# Substitutions in a nanobody directed at a 2'-5' RNA ligase

The target was a 2'-5' RNA ligase from an uncultured Gammaproteobacteria bacterium.

Target sequence: MNNTPKSFYVLYPKDKKIKDTLNAIKILSDNSQRTAAHITVRGPYSKKLTKSIVDAYSKDIANTSLHFSEVANFFDCGQNTVFFKCDDNEKLRKIWKKKGYKDFKPHITLYNGTDEVFAKKLFERLQQNFKSFDFKVDRLSFLESKSSDDMDFYRPKIETRLG

Starting nanobody (both chains numbered sequentially): QVKLEESGGGLVQAGGSLRLSCAASGSLSDFFNVGWFRQAPGKEREFVADILGESGRTYYADSVKGRFTIYRDNYKNTVYLQMNSLKPEDTAVYYCNALSLLYLGFYWGQGTQVTVSS

Computed backbone of the complex, before any changes:
Amino acid sequence: MNNTPKSFYVLYPKDKKIKDTLNAIKILSDNSQRTAAHITVRGPYSKKLTKSIVDAYSKDIANTSLHFSEVANFFDCGQNTVFFKCDDNEKLRKIWKKKGYKDFKPHITLYNGTDEVFAKKLFERLQQNFKSFDFKVDRLSFLESKSSDDMDFYRPKIETRLG
Amino acid sequence: QVKLEESGGGLVQAGGSLRLSCAASGSLSDFFNVGWFRQAPGKEREFVADILGESGRTYYADSVKGRFTIYRDNYKNTVYLQMNSLKPEDTAVYYCNALSLLYLGFYWGQGTQVTVSS
């Protein structure tokens, strides 16, 4: 069972400038980053959605504007996790089912690692300099892992970061 | 509006040193990072070094590790790149680059030429 592929369905920003900026924050923050900046909508689960369901969800969510008004963390839970919290959105709520979450809590993880001091400083800097933003969704994208420990790895080189 | 201005480039013999400066029109605390890229004629722009905001964490391209040092002077609101043991292959236009947290965007300076003669 642990070797069964796990399915994730995610959203990326449509705007390249926003996408590149969020990816840069993740890459520069670091060492435990495995994916480009995204919002997990569904998964990880063993069962894939059918193509017709994925297409329907993609049509419903495409070009939806998601708003981010808060930088948050899970420090009180003992996790060095810093993220942008996605504000409530009716269309996203209808399709959102992230494993391990009881409540609707869409977010973009910026850092989740072992450096507690760095995480706290990152949170403070982002919060102090935070300006609320929104972006339009590109499409519902599919990611696959072969096991719970074998997540997709994505770490573009810093030198490919151009504004 | 953010403006970055590089200075300190010039002609130097191999084995020599130069210090590049990047002055920002706003506070350095408004940037997630400040760093340096370089571009030699006919080549793609490549990463050289970065320094993250409050943490001071630094990152270097393998080709410059041990020879280049990036650091920040908050009193002068300036980021420096100390370049030692320069080689002809370090010849390039050096660009300062910063990521603005306020506008979630990248900003680039105009560049400063570094020429290392053999």

All structures and binding outcomes described here were computed, and none was measured.

## 1. R57P

Next to the starting design, the R57P variant was predicted to bind worse. In CDR2, R57 had hydrogen-bonded to the backbone of target S29, formed a salt bridge with D115 and rested against F118. Proline can make neither polar interaction and restricts the backbone, which may explain why the variant could not be reliably placed on the target. The starting design remained the current lead.

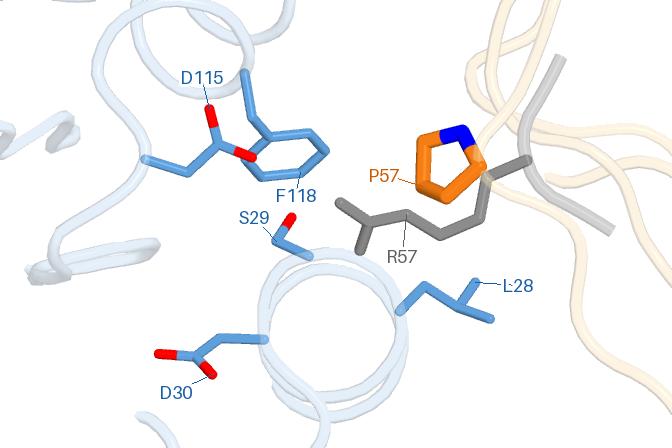
R57P near target S29, D115 and F118, with the old side chain in gray, the new one in orange and target residues in blue. Only one of the repeated predictions is pictured each time, with dashes for its possible hydrogen bonds; only those that persist from model to model count as bonds in the text.

## 2. L102T and F106Q

For the L102T/F106Q variant, predicted affinity fell relative to the current lead. Both positions lie in CDR3: L102 had only grazed target N129 and K131, whereas F106 had lain against D20, A24 and R161. No dependable binding mode emerged. Losing the aromatic surface was a plausible cause, but the substitutions were not separated, and neither was kept.

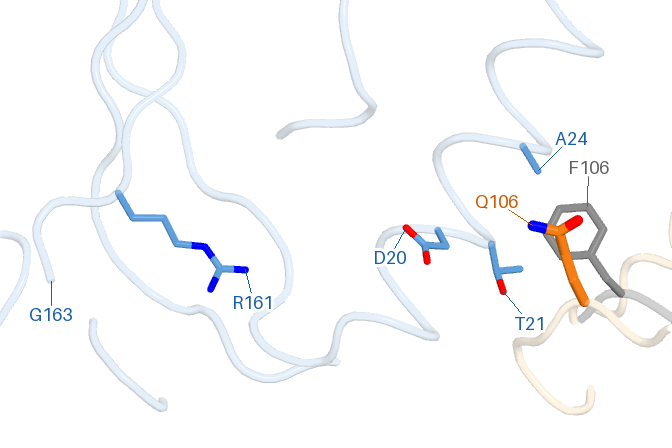
F106Q near target D20, A24 and R161.

## 3. R57Q

The R57Q variant's modelled binding fell short of the current lead's. Glutamine can donate hydrogen bonds, but it is shorter than arginine and has no charge to pair with target D115. Its complex was too uncertain for contacts to be assigned, suggesting that polarity alone could not replace R57 in this design. Arginine was retained.

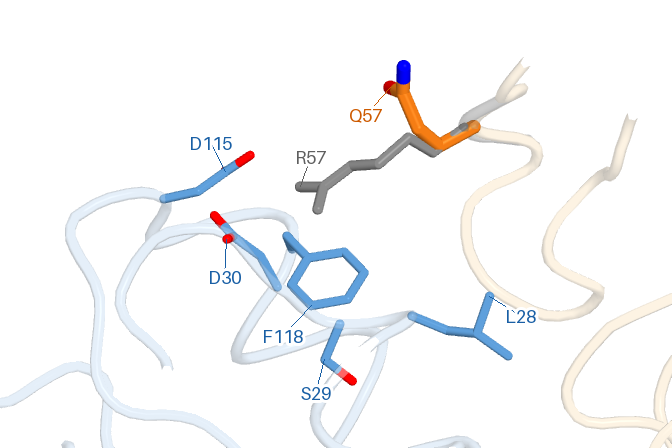
R57Q, laid onto the earlier design's pose, near target S29, D115 and F118.

## 4. R57Y

R57Y was a predicted loss for binding and was discarded. A tyrosine ring could in principle pack against target F118, as arginine had, but no convincing complex was obtained. Like proline and glutamine, tyrosine removed the charge facing target D115, a possible common cause of the losses.

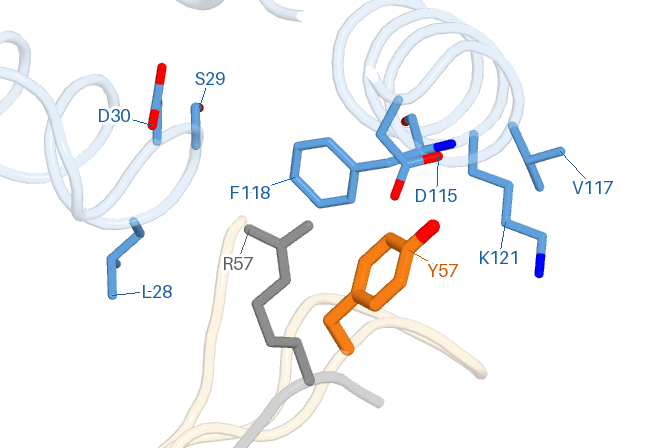
R57Y near target S29, D115 and F118.

## 5. D50K and F106D

The expected effect of D50K with F106D on affinity was detrimental. D50, in CDR2, had formed a salt bridge with target R161, so lysine would confront that arginine with a like charge. In CDR3, F106D replaced a packing ring with a carboxylate near target D20. Either could have accounted for the poorly defined complex, and neither was carried forward.

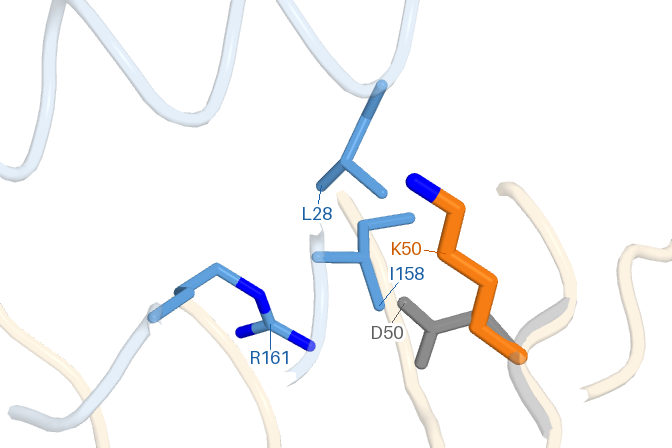
D50K, laid onto the earlier design's pose, near target L28, I158 and R161.

## 6. D30S

Compared with the current lead, the D30S variant was predicted to bind better. This CDR1 position made only glancing contact with target N129, both before and after, so the contacts did not explain the gain. A small neutral residue may simply have suited the loop at the edge of the interface. The variant became the current lead.

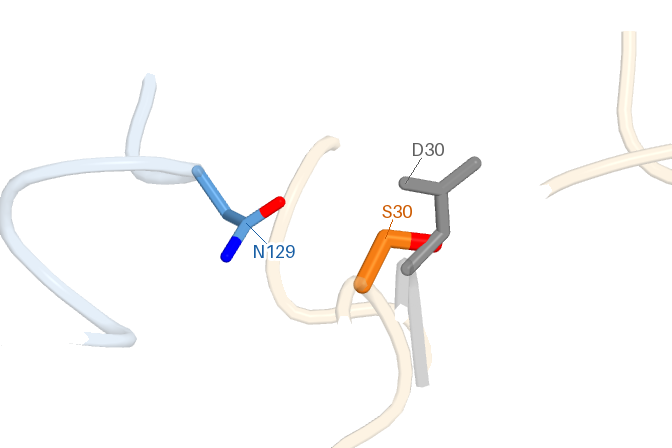
D30S beside target N129.

## 7. L99Q

For the L99Q variant, predicted affinity dropped sharply. L99, in CDR3, had packed against T21 on a target helix that also presents A24 and I25. Glutamine would bring an amide to this largely nonpolar surface, where its hydrogen-bonding needs would probably go unmet. The variant found no reliable orientation, and leucine stayed.

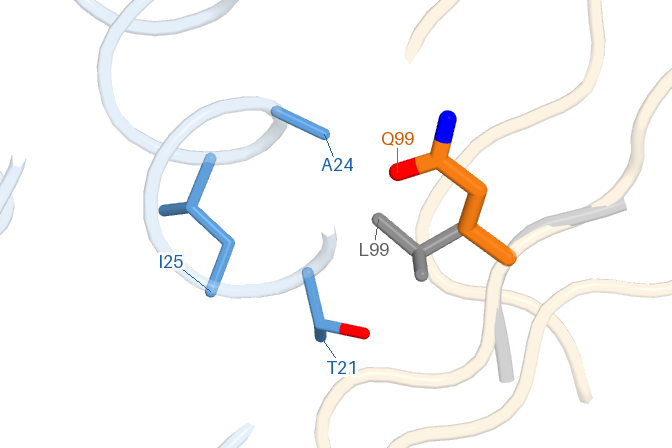
L99Q near target T21, A24 and I25.

## 8. R57Y with S30 present

The R57Y variant's modelled binding lagged far behind that of the current lead, which now carried D30S. R57 had still engaged target S29, D115 and F118, and with tyrosine the complex was again unresolved. The improvement in CDR1 evidently did not make this CDR2 substitution tolerable, and it was dropped.

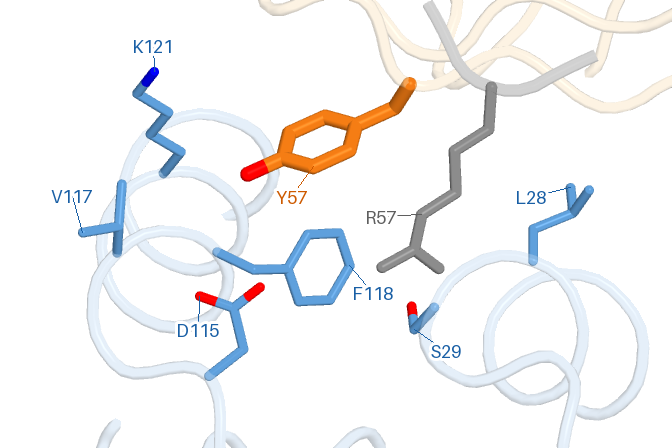
R57Y in the D30S background, near target S29, D115 and F118.

## 9. S30E and L52W

Together, S30E and L52W were a large predicted loss for binding. S30E restored an acidic residue at the CDR1 position skirting target N129. L52W placed a much bulkier side chain where CDR2 had fitted against target L28 and F118. Crowding there was a reasonable suspicion, but with no trustworthy complex and no single substitutions for comparison, the cause remained open. Neither was kept.

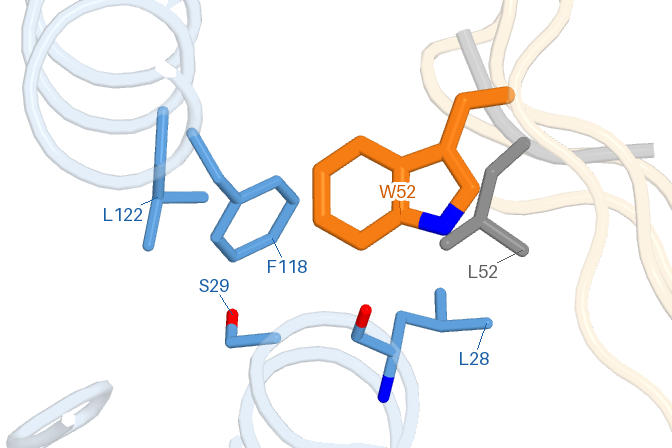
L52W near target L28, F118 and L122.

## 10. E54I

The expected effect of E54I on affinity was beneficial. In the current lead, E54 of CDR2 had packed against target K121. Isoleucine contacted F118, K121, L122 and R125, spanning nonpolar residues and the aliphatic stems of basic ones along a helix. Despite its positive charges, this patch appeared to favor hydrophobic packing over a glutamate.

The gain came even though binder R57 lost its hydrogen bond to target S29 and its salt bridge with D115, and binder Y59 lost a hydrogen bond to the target L28 backbone. Those interactions were therefore not indispensable in every design. E54I was carried forward.

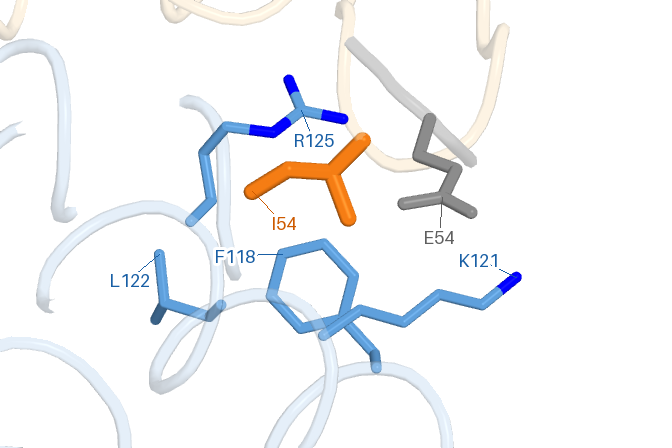
E54I among target F118, K121, L122 and R125.

## 11. D50N

Next to the current lead, the D50N variant was predicted to bind about equally well. In this lead, D50 only brushed target L28, and its earlier salt bridge with R161 was absent, which may be why removing the charge cost nothing evident. N50 packed against target L162, as did framework residue F47, without a net benefit. Aspartate was retained.

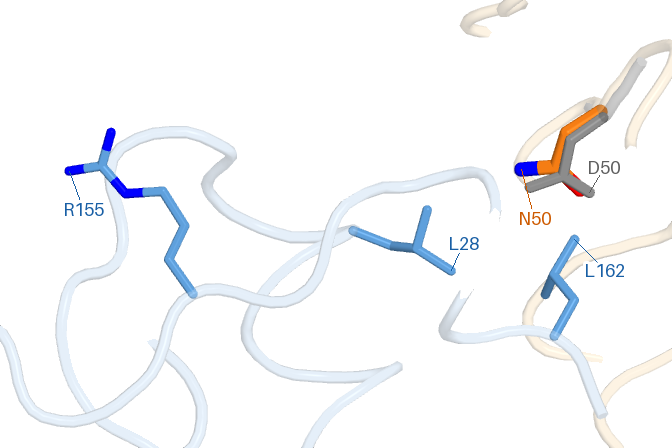
D50N near target L28 and L162.

## 12. S55D and L102S

For the S55D/L102S variant, predicted affinity rose. In CDR2, S55 had scarcely reached target F118, whereas D55 packed against it. In CDR3, L102 had rested on target K131, whereas S102 hydrogen-bonded to the backbone of N129, an interaction suited to a small hydroxyl beside a loop.

Elsewhere, binder Y59 regained its hydrogen bond to the target L28 backbone, N97 formed one with target R161, and L99 extended its packing to target I25. The gain could not be assigned to either substitution alone, and both entered the current lead.

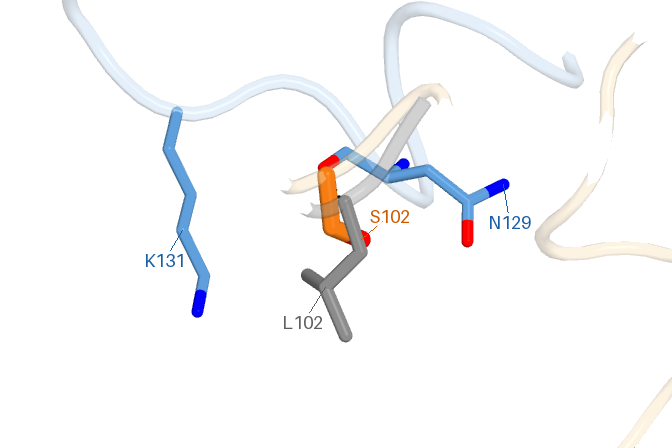
L102S beside target N129 and K131.

## 13. D55P

The D55P variant's modelled binding paralleled that of the current lead. Proline made no persistent target contact in place of the packing of D55 on target F118, and the hydrogen bond from binder S102 to target N129 also disappeared. The level outcome suggested that neither contact was decisive. D55 stayed.

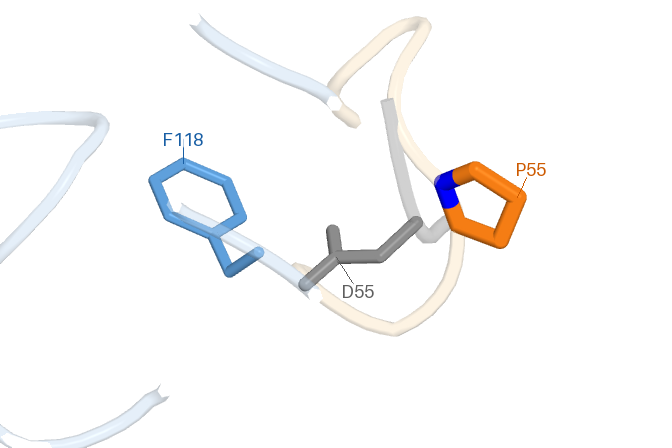
D55P near target F118.

## 14. L104N and F106D

L104N with F106D was a large predicted loss for binding. L104 had packed against target T21 and F133 while its backbone hydrogen-bonded to T21, and F106 had covered D20, A24, R161 and L162. The substitutions stripped hydrophobic surface from CDR3 and put a negative charge near target D20, which probably explains why no credible complex formed. Their separate contributions were unknown, and both were discarded.

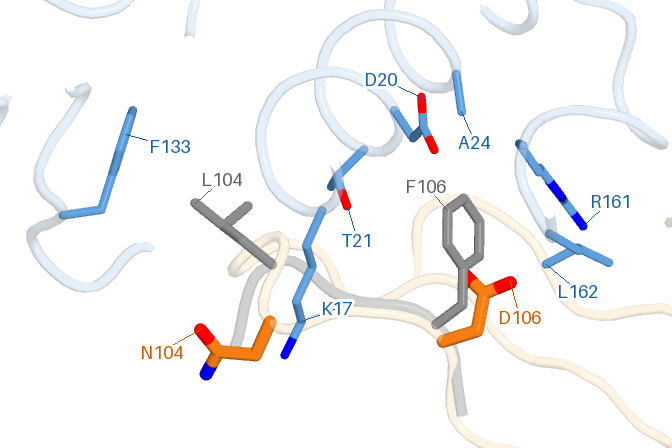
L104N and F106D, laid onto the earlier design's pose, near target D20, T21, A24, F133 and R161.

## 15. L99F

The expected effect of L99F on affinity was detrimental. Phenylalanine kept the leucine's contacts with target T21 and I25 and added A24. However, the hydrogen bonds from binder N97 to target R161 and from binder S102 to target N129 were lost, and framework F47 shifted from target E159 to R161. The larger ring may have displaced the surrounding interface. Together with L99Q, this suggested that the site needed both nonpolar character and a close fit, and leucine was kept.

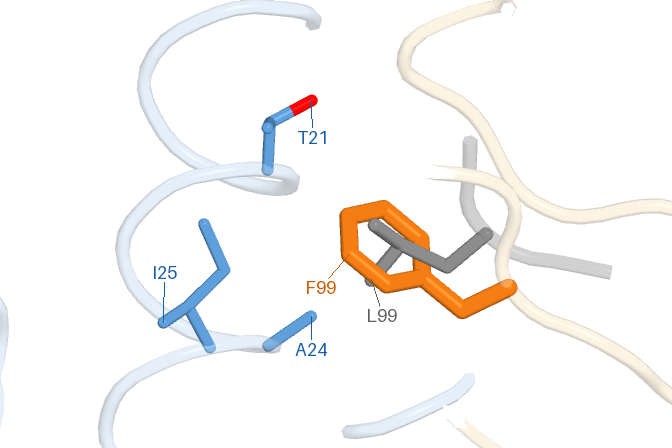
L99F against target T21, A24 and I25.

## 16. G53L

Compared with the current lead, the G53L variant was predicted to bind better. This CDR2 position hydrogen-bonded to target R125 through its backbone both before and after, and the leucine side chain added no evident packing. Binder Y103 gained a hydrogen bond to target K131, while binder F37, F47 and N97 lost contacts with target L162, I158 and R161, respectively. The benefit may have been indirect, perhaps through a less flexible loop, but the contacts did not settle this. G53L was carried forward.

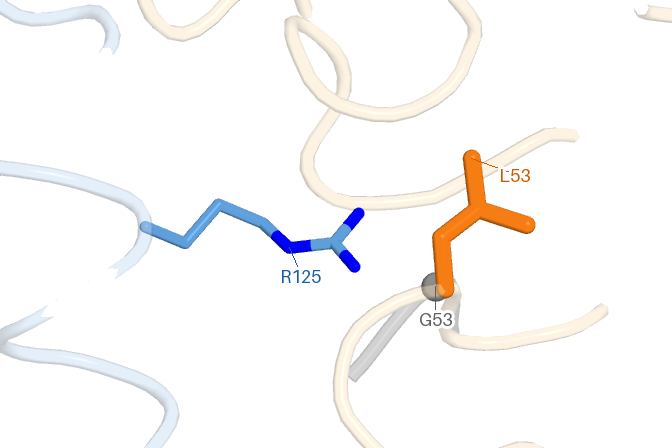
G53L beside target R125.

## Final design and the target's preferences

The best design combined D30S, G53L, E54I, S55D and L102S. It was predicted to bind far better than the starting nanobody, and its interface was modelled with confidence.

Final sequence: QVKLEESGGGLVQAGGSLRLSCAASGSLSSFFNVGWFRQAPGKEREFVADILLIDGRTYYADSVKGRFTIYRDNYKNTVYLQMNSLKPEDTAVYYCNALSLSYLGFYWGQGTQVTVSS

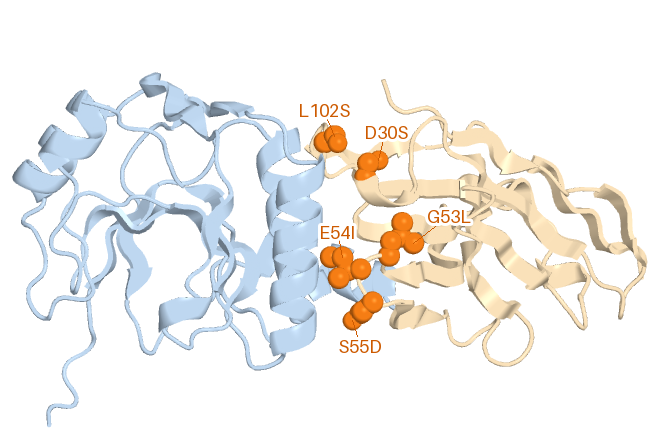
The final complex, with the target in pale blue, the binder in pale orange and side chains that differ from the start as orange spheres.

The predictions favored hydrophobic coverage of the target's helices. On one side, binder L99 packed on target T21 and I25, L104 on T21 and F133, and F106 on A24, with binder F32 and L52 meeting target L28. On the other, binder I54 covered target F118, K121, L122 and R125, and L101 lay on R125 and L126. The clearest single-position preferences were isoleucine over glutamate at 54 and leucine over glutamine or phenylalanine at 99.

Polar contacts framed this core. The binder backbone hydrogen-bonded to target R125 at F31 and L53, to N129 at S29, and to T21 at L104. Binder S102 and Y103 engaged target N129 and K131, and D50 again paired with target R161, although asparagine had been tolerated there. Serine was preferred to aspartate at binder position 30, leucine to glycine at 53, and position 55 appeared permissive. Framework R72 remained close to target R125, an untested potential repulsion.

The predictions argued against replacing binder R57, although its replacements were all tested before it lost its polar contacts and was left packing on target F118. They also disfavored polar residues at 104 and 106, lysine at 50 and tryptophan at 52, each seen only in paired substitutions. Overall, they favored well-fitted nonpolar side chains on the helices, hydrogen bonding around target R125, N129 and K131, and no added bulk or polarity at binder position 99.